Q: The target is [Ribosomal protein bS18]-alanine N-acetyltransferase from Eubacteriales.

Target sequence: MPLIRPMCLEDLTEITYWEPILFGLSAWSREDYEQEMTENPFSHYFIAEVDGRIAGYLGVYLAYEHAEILTLATIPDYQRQGIARSLLHHAFDLARQAGCQVMSLEVRQSNQRAIALYQSEGFARVAVRKNYYADHEHADLMIKEMRENG

Starting nanobody, numbered sequentially: QVQLQESGGGLVQAGGSLRLSCAASEHIDSLRSAGWFRQAPGKEREFVAAIKFRNGYTYYADSVKGRFTISRDNAKRTQYLQMSSLKPEDTAVYYCAAGYAFGLLDLEELYQYWGQGTQVTVSS

This is the structural model for those sequences.
Amino acid sequence: MPLIRPMCLEDLTEITYWEPILFGLSAWSREDYEQEMTENPFSHYFIAEVDGRIAGYLGVYLAYEHAEILTLATIPDYQRQGIARSLLHHAFDLARQAGCQVMSLEVRQSNQRAIALYQSEGFARVAVRKNYYADHEHADLMIKEMRENG
Amino acid sequence: QVQLQESGGGLVQAGGSLRLSCAASEHIDSLRSAGWFRQAPGKEREFVAAIKFRNGYTYYADSVKGRFTISRDNAKRTQYLQMSSLKPEDTAVYYCAAGYAFGLLDLEELYQYWGQGTQVTVSS
């Protein structure tokens, strides 16, 4: 079970090593993370740790009634161990605590594993964003309603 | 406090073109998106176009698709709305907006900064 904690600037050396490996052309730079962590009042970044090591990371946007998954990653050695699901549940808790009614995300249509995870957690595809990525791959826009029991 | 300022509005004949500009009073490097909205007299403000800064993705209201183009000069931190084939029903006050939202581009409440608006009048 991972320990989830706020991301700090010291984490970025390792995070930016993994970014191009995990996201290719969609990778964020160190400068992107620094700007998000210091200048975006609506974004919040977290680390999942296993035995003191970074196992995954999460970025979530929370504003008014809307939440969004900005990034969700699992380090390769920790994949298929429930790390991404744990981070995602952390994002749900934050969104509920903030009073958000919906959570959205964009995901590459080719990323079947991520799409399956999101669907299993209550996200549904609501639109296609054509040529969304630099390599012209389409994105699915997916939405979860946060107040299903309310 | 960041303020947005529109320019380029005016009177134009139907079928004509205008280019609106929007600049920020201060630098906010963490902004992620910009949008244009418009409000005709007696109507609610409506979405026109949006752009995401990082990947350049653009999204348009159906009523302007193919006629309007949103763009962003990241170095100047300025967004533009190129309007072509203008129609009398495009007459409105046009507002630029900017914010941190990524996924829901047509929702006004997700834009944190707004301009005061510029009038566009399209005569027949």

A: All structures and binding outcomes here are computed, and none has been tested by experiment.

Q: What does L104E/L110F do to the nanobody's CDR3?

A: It is predicted to diminish binding sharply, so the starting design stays. Binder Leu104 originally lies against target His66, Ser104 and Leu141, and binder Leu110 against His66. The variant has no reliable modelled pose. Putting a charge beside the greasy Leu141 may be costly, but the two substitutions cannot be separated.

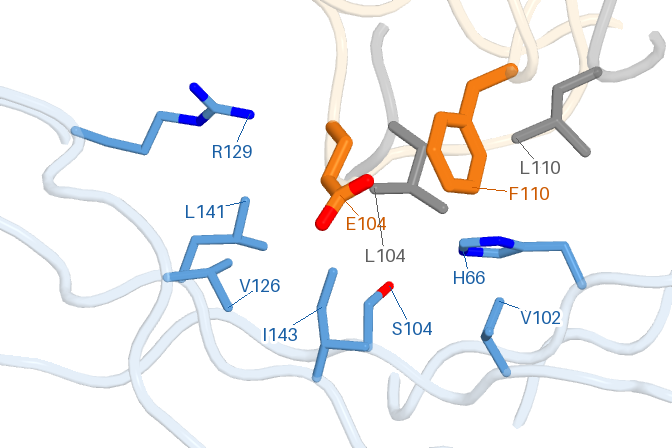
L104E/L110F near target His66, Ser104 and Leu141, with old side chains in gray, new ones in orange and target residues in blue. The close-ups each come from a single predicted structure, whose polar contacts are dashed; the description keeps to bonds found in a majority of the models.

Q: What about D29K/S30A/R32K in CDR1, together with G103H in CDR3?

A: Predicted binding is improved, and this becomes the running best. Binder Asp29 sat near the like charge of target Glu39, whereas lysine rests against Gln35 and Glu39. Binder Ala30 gives up serine's hydrogen bond to the Glu39 backbone, and Lys32 preserves the salt bridge to target Glu36.

Binder His103 keeps glycine's backbone bonds to target Glu68 and Arg129, while its ring fits against Glu68, Ser104, Leu105 and Glu106 and hydrogen-bonds to Ser104. Relieved repulsion and better filling could both contribute.

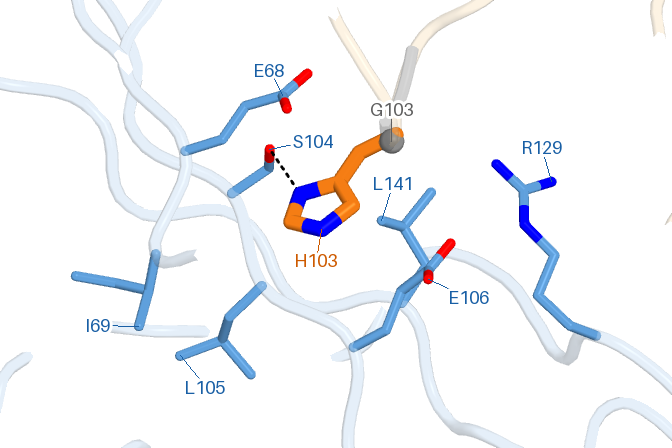
G103H among target Glu68, Ser104, Leu105, Glu106 and Arg129.

Q: How does G56D in CDR2 fare?

A: Predicted binding is essentially unchanged, and the substitution is not kept. Neither glycine nor aspartate makes a lasting contact with the target from this position.

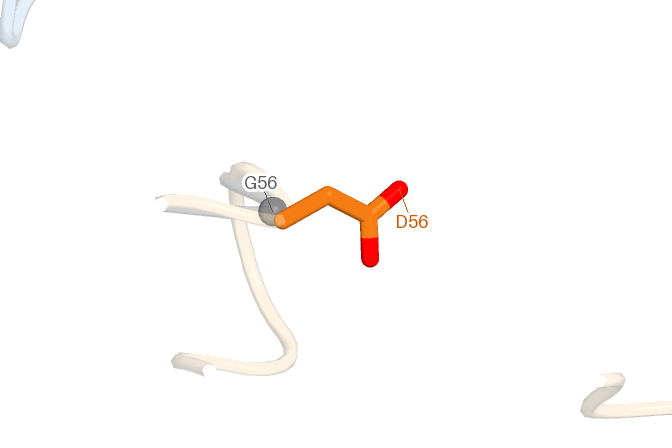
G56D, with no target residue close enough to draw.

Q: And Y57D/H103Y/L104F/L107H?

A: This is expected to be a much weaker binder. In the running best, CDR2 Tyr57 lies against target Arg129 and Tyr132, while in CDR3, His103 sits by target Glu106, Leu104 meets Ile143 and Leu107 grazes His66. No dependable pose emerges for the variant. Removing one ring and crowding CDR3 with larger ones are both possible causes.

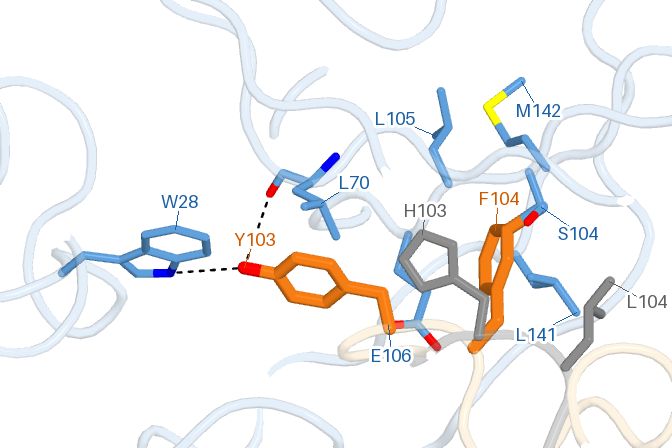
H103Y and L104F near target Ser104, Leu105, Glu106 and Leu141.

Q: What happens with K29E/N55T/Y57R/F102H?

A: The result is a large predicted loss. Binder Glu29 returns a negative charge beside target Glu39, and Thr55 loses asparagine's faint contact with Tyr132. Binder Arg57 still touches Tyr132 and bonds to the target's Asn131 backbone, but no longer lies against Arg129. Binder His102 adds contacts with target Trp28 and Leu70 and a hydrogen bond to Glu36. Unfavorable charge pairings at binder positions 29 and 57 may outweigh those additions.

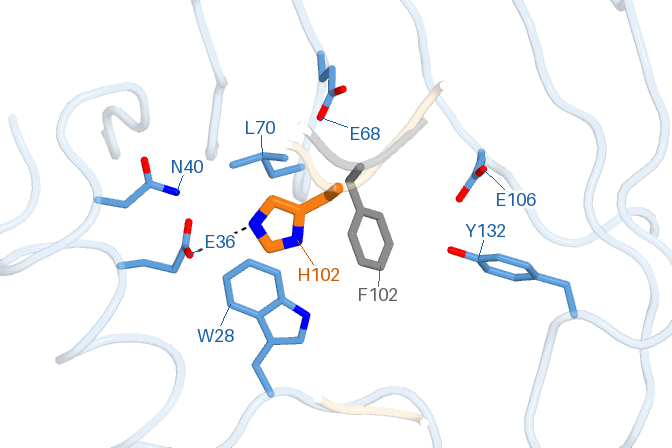
F102H near target Trp28, Glu36, Glu68 and Leu70.

Q: What comes of Y100F/L107I in CDR3?

A: The pair is predicted to boost binding and is carried forward. Binder Phe100 covers target Asn40, Pro41 and Phe42 just as tyrosine did, so the hydroxyl seems dispensable. Binder Ile107 settles against target His66, which leucine only brushed. Binder residues 29 and 30 also gain backbone bonds to target Glu39. Closer nonpolar packing may help, though neither substitution is tested alone.

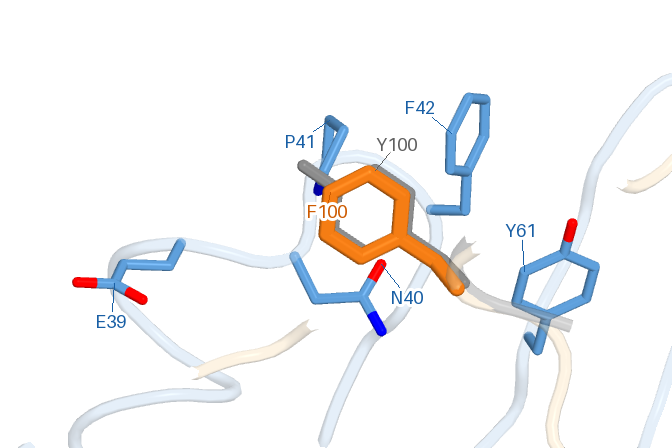
Y100F beside target Asn40, Pro41 and Phe42.

Q: Does L105M, also in CDR3, make a difference?

A: Predicted binding is reduced, so Leu105 stays in the binder. Both side chains make only glancing contact with target Arg129, and the contacts do not explain the loss.

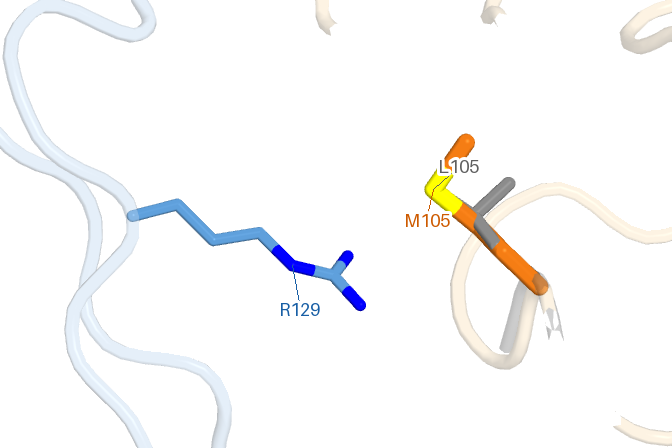
L105M near target Arg129.

Q: How about F100Y/A101D/E109T/Q112T?

A: Binding is predicted to be weaker. Binder Tyr100 retains the ring's contacts, and Thr109 rests against target Tyr64, which glutamate only skimmed. However, binder Ala101 fitted against target Tyr61, while aspartate only grazes it, along with Trp28, Glu68 and Leu70. Binder Thr112 also has less contact with target Phe42 than glutamine did. An acid among nonpolar side chains and near Glu68 is a plausible liability.

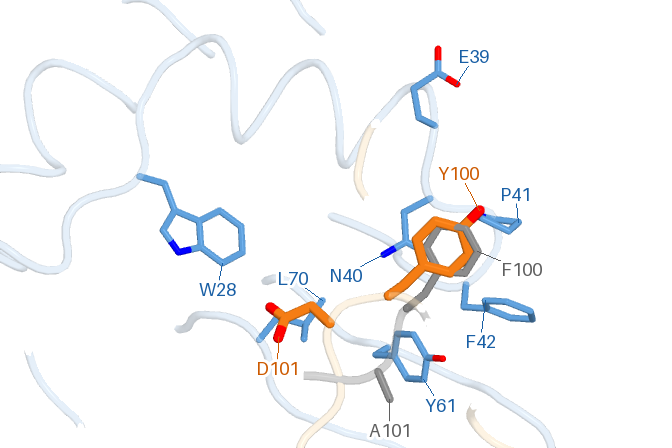
F100Y and A101D near target Trp28, Pro41, Phe42, Tyr61 and Leu70.

Q: What is the effect of I28L/A30L/F102V/L104V?

A: Predicted binding falls steeply. In CDR1, Leu28 loses isoleucine's slight touch on target Glu39, and Leu30 loses alanine's backbone bond to Glu39 and its contact with Asn40. In CDR3, both valines keep backbone bonds to target Glu68, but Val102 no longer reaches Trp28, Glu36 or Leu70, and Val104 misses Ser104 and Leu141. The combined loss of contact probably matters.

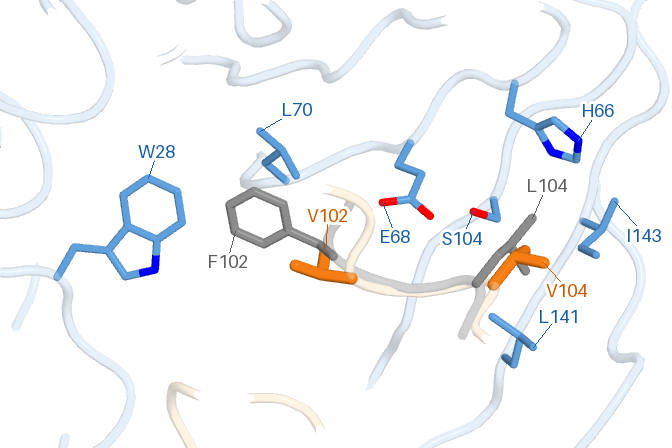
F102V and L104V near target Trp28, Glu68, Leu70, Ser104 and Leu141.

Q: And I28S/K52R/R54E/Y57F, mostly in CDR2?

A: A large loss is predicted. Binder Ser28 remains marginal, Arg52 keeps lysine's salt bridge to target Glu106 and hydrogen bond to Tyr132, and Phe57 still lies against Arg129 and Tyr132. The clearest change is at binder Arg54, which formed a salt bridge with target Asp32 and bonded to the Ala27 backbone. Glutamate does neither, making this charge reversal the likeliest cause.

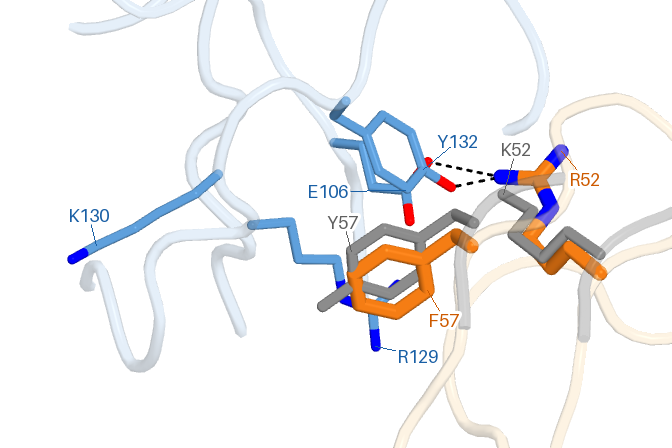
K52R and Y57F near target Glu106, Arg129, Lys130 and Tyr132.

Q: What does F100Q do by itself?

A: It is expected to make a far weaker binder. The binder's phenylalanine spanned target Asn40, Pro41 and Phe42, but glutamine touches only Phe42. CDR1 also loses its backbone bonds to target Glu39. This loop of the target seems to need a broad, flat ring, which a flexible amide cannot supply.

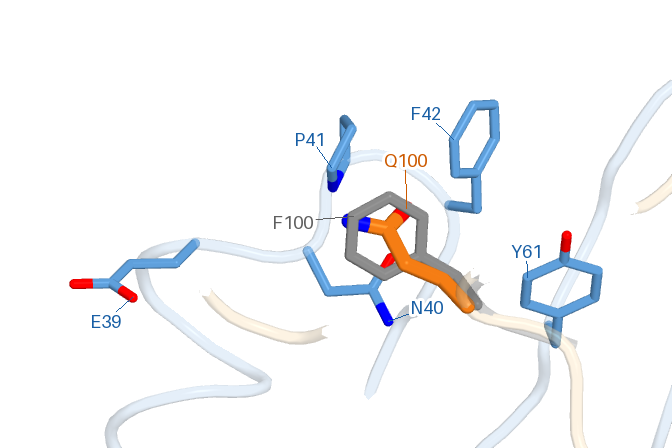
F100Q beside target Asn40, Pro41 and Phe42.

Q: How does K29Y/H103Y compare with the running best?

A: Predicted binding is greatly reduced. Binder Tyr29 keeps lysine's contacts and adds packing against target Glu39, but carries no positive charge. Binder Tyr103 retains the backbone bonds and touches more of the target, including Ile69 and Ser104, yet loses histidine's hydrogen bond to Glu106. The larger ring may fit poorly, or the lost charge may matter. Extra contact alone does not ensure a predicted gain.

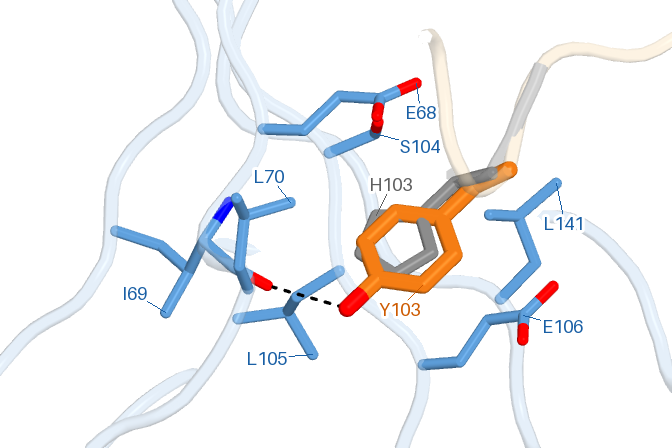
H103Y among target Glu68, Ile69, Ser104, Leu105 and Glu106.

Q: What about F102N?

A: This is expected to be a stronger binder, and it becomes the running best. Binder Phe102 lay against target Trp28, Glu36 and Leu70. Asparagine gives that up, but keeps the backbone bond to target Glu68 and adds a side-chain hydrogen bond to it. Elsewhere, binder Tyr57 gains a bond to the target's Lys130 backbone, and CDR1 trades its backbone bonds to Glu39 for one to Gln35.

A compact donor plausibly suits Glu68 better than a nonpolar ring does. Neither histidine nor valine made that side-chain bond in the earlier variants.

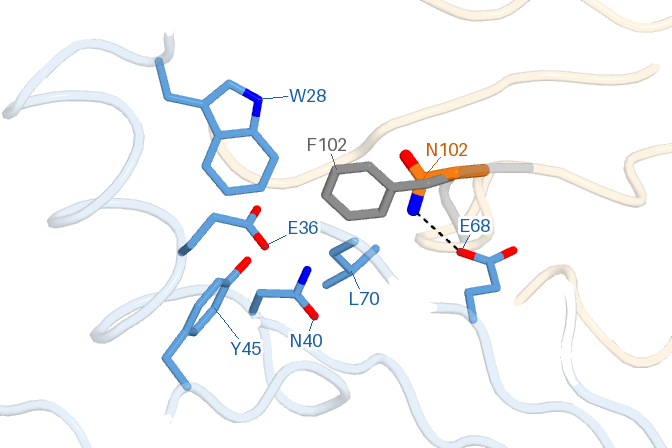
F102N near target Trp28, Glu36, Glu68 and Leu70.

Q: What happens when A30L is made alone?

A: It is predicted to diminish binding. Leucine touches target Gln35, Glu39 and Asn40, but alanine's backbone bond to Gln35 disappears. Neighboring binder Lys29 loses its packing, although it gains a salt bridge to target Glu39. The added bulk may keep CDR1 from sitting close to this helix.

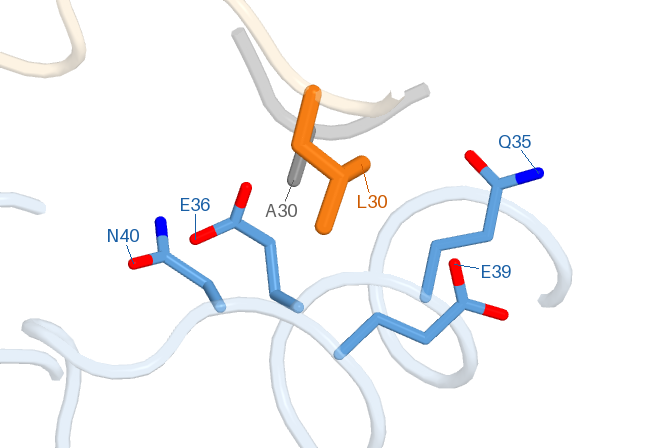
A30L beside target Gln35, Glu36, Glu39 and Asn40.

Q: And K29D/H103L?

A: Predicted binding is weaker. Binder Asp29 exchanges lysine's packing against target Gln35 and Glu39 for a backbone bond to Glu39, placing an acid beside an acid. Binder Leu103 touches the same surface as histidine, but lacks the hydrogen bond to target Ser104 and the backbone bond to Arg129. Either substitution could be responsible.

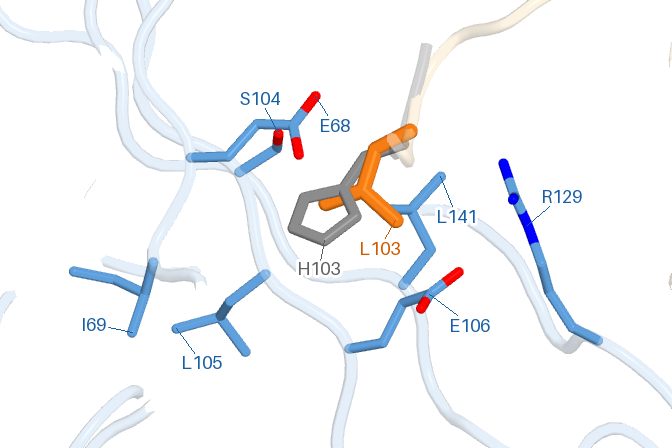
H103L near target Glu68, Ser104, Glu106, Arg129 and Leu141.

Q: What does H103L do with Lys29 left in place?

A: It too brings a predicted loss, so this substitution is harmful in the model without help from Asp29. The same bonds to target Ser104 and Arg129 vanish, as does binder Tyr59's hydrogen bond to Arg129. Since the packing survives, histidine's advantage probably lies in its polar bonding as well as its fit.

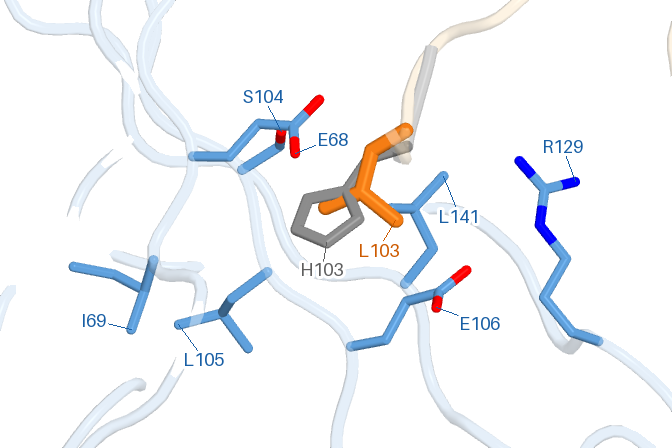
H103L among target Glu68, Ser104, Leu105, Glu106 and Arg129.

Q: How does Y57T/H103K fare?

A: Predicted binding drops heavily, and the variant cannot be placed on the target with confidence. It removes binder Tyr57, which engaged target Arg129, Lys130 and Tyr132, along with the His103 ring. Lysine might seem a match for target Glu68 and Glu106, but any such benefit does not rescue this pair.

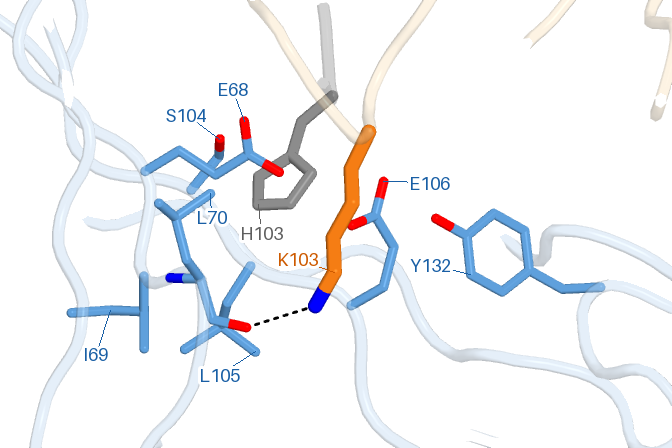
H103K near target Glu68, Ser104, Leu105 and Glu106.

Q: What about F100Y/L110F?

A: Predicted binding stays about the same, and the pair is not adopted. Binder Tyr100 keeps the contacts with target Asn40, Pro41 and Phe42 and adds Tyr61, while Phe110 meets His66 as leucine did. Small gains and losses elsewhere may cancel. Tolerance of Phe110 here hints that L104E drove the first variant's loss, although the surrounding sequence differs.

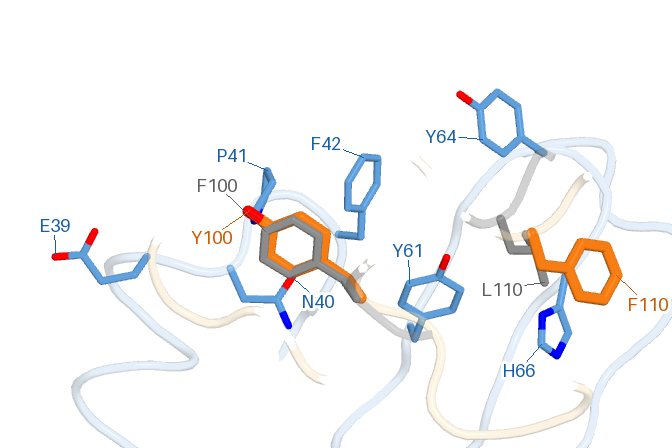
F100Y and L110F near target Pro41, Phe42, Tyr61 and His66.

Q: Which design comes out best overall?

A: It is the one carrying D29K/S30A/R32K/Y100F/F102N/G103H/L107I. It has a confidently modelled interface and is expected to bind much more strongly than the starting nanobody.

Final sequence: QVQLQESGGGLVQAGGSLRLSCAASEHIKALKSAGWFRQAPGKEREFVAAIKFRNGYTYYADSVKGRFTISRDNAKRTQYLQMSSLKPEDTAVYYCAAGFANHLLDIEELYQYWGQGTQVTVSS

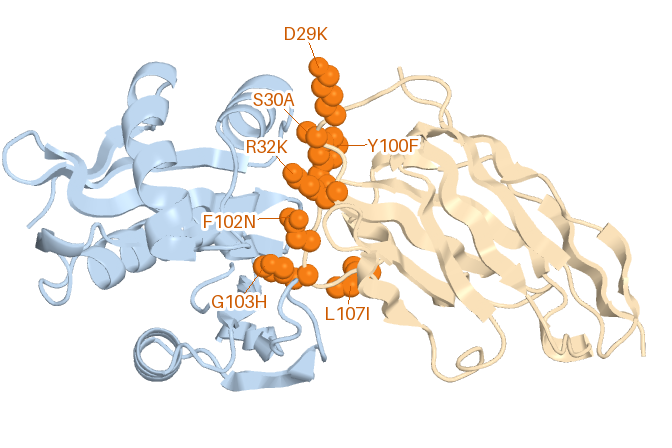
The final complex, with the target in pale blue, the binder in pale orange and side chains that differ from the start as orange spheres.

Q: What does this target want from a binder?

A: The clearest preferences are in CDR3, where single substitutions support them. The predictions favor an aromatic ring at binder position 100 over target Asn40, Pro41 and Phe42, asparagine at 102 to bond with Glu68, and histidine at 103 to pack and hydrogen-bond around Ser104 and Glu106. They also favor leucine over methionine at binder position 105, and alanine over leucine at 30 in CDR1.

With less direct evidence, they favor positive side chains at binder positions 29, 32, 52 and 54, facing target Glu39, Glu36, Glu106 and Asp32 respectively. Binder Tyr57 suits target Arg129 and Tyr132, Ala101 suits Tyr61, and nonpolar residues at 104, 107 and 110 suit the surface around His66, Leu141 and Ile143.

The predictions argue against acids at binder positions 29, 54, 101 and 104, bulk at 30, loss of the ring at 57 or 100, and giving up the hydrogen bonds at 103 for packing alone.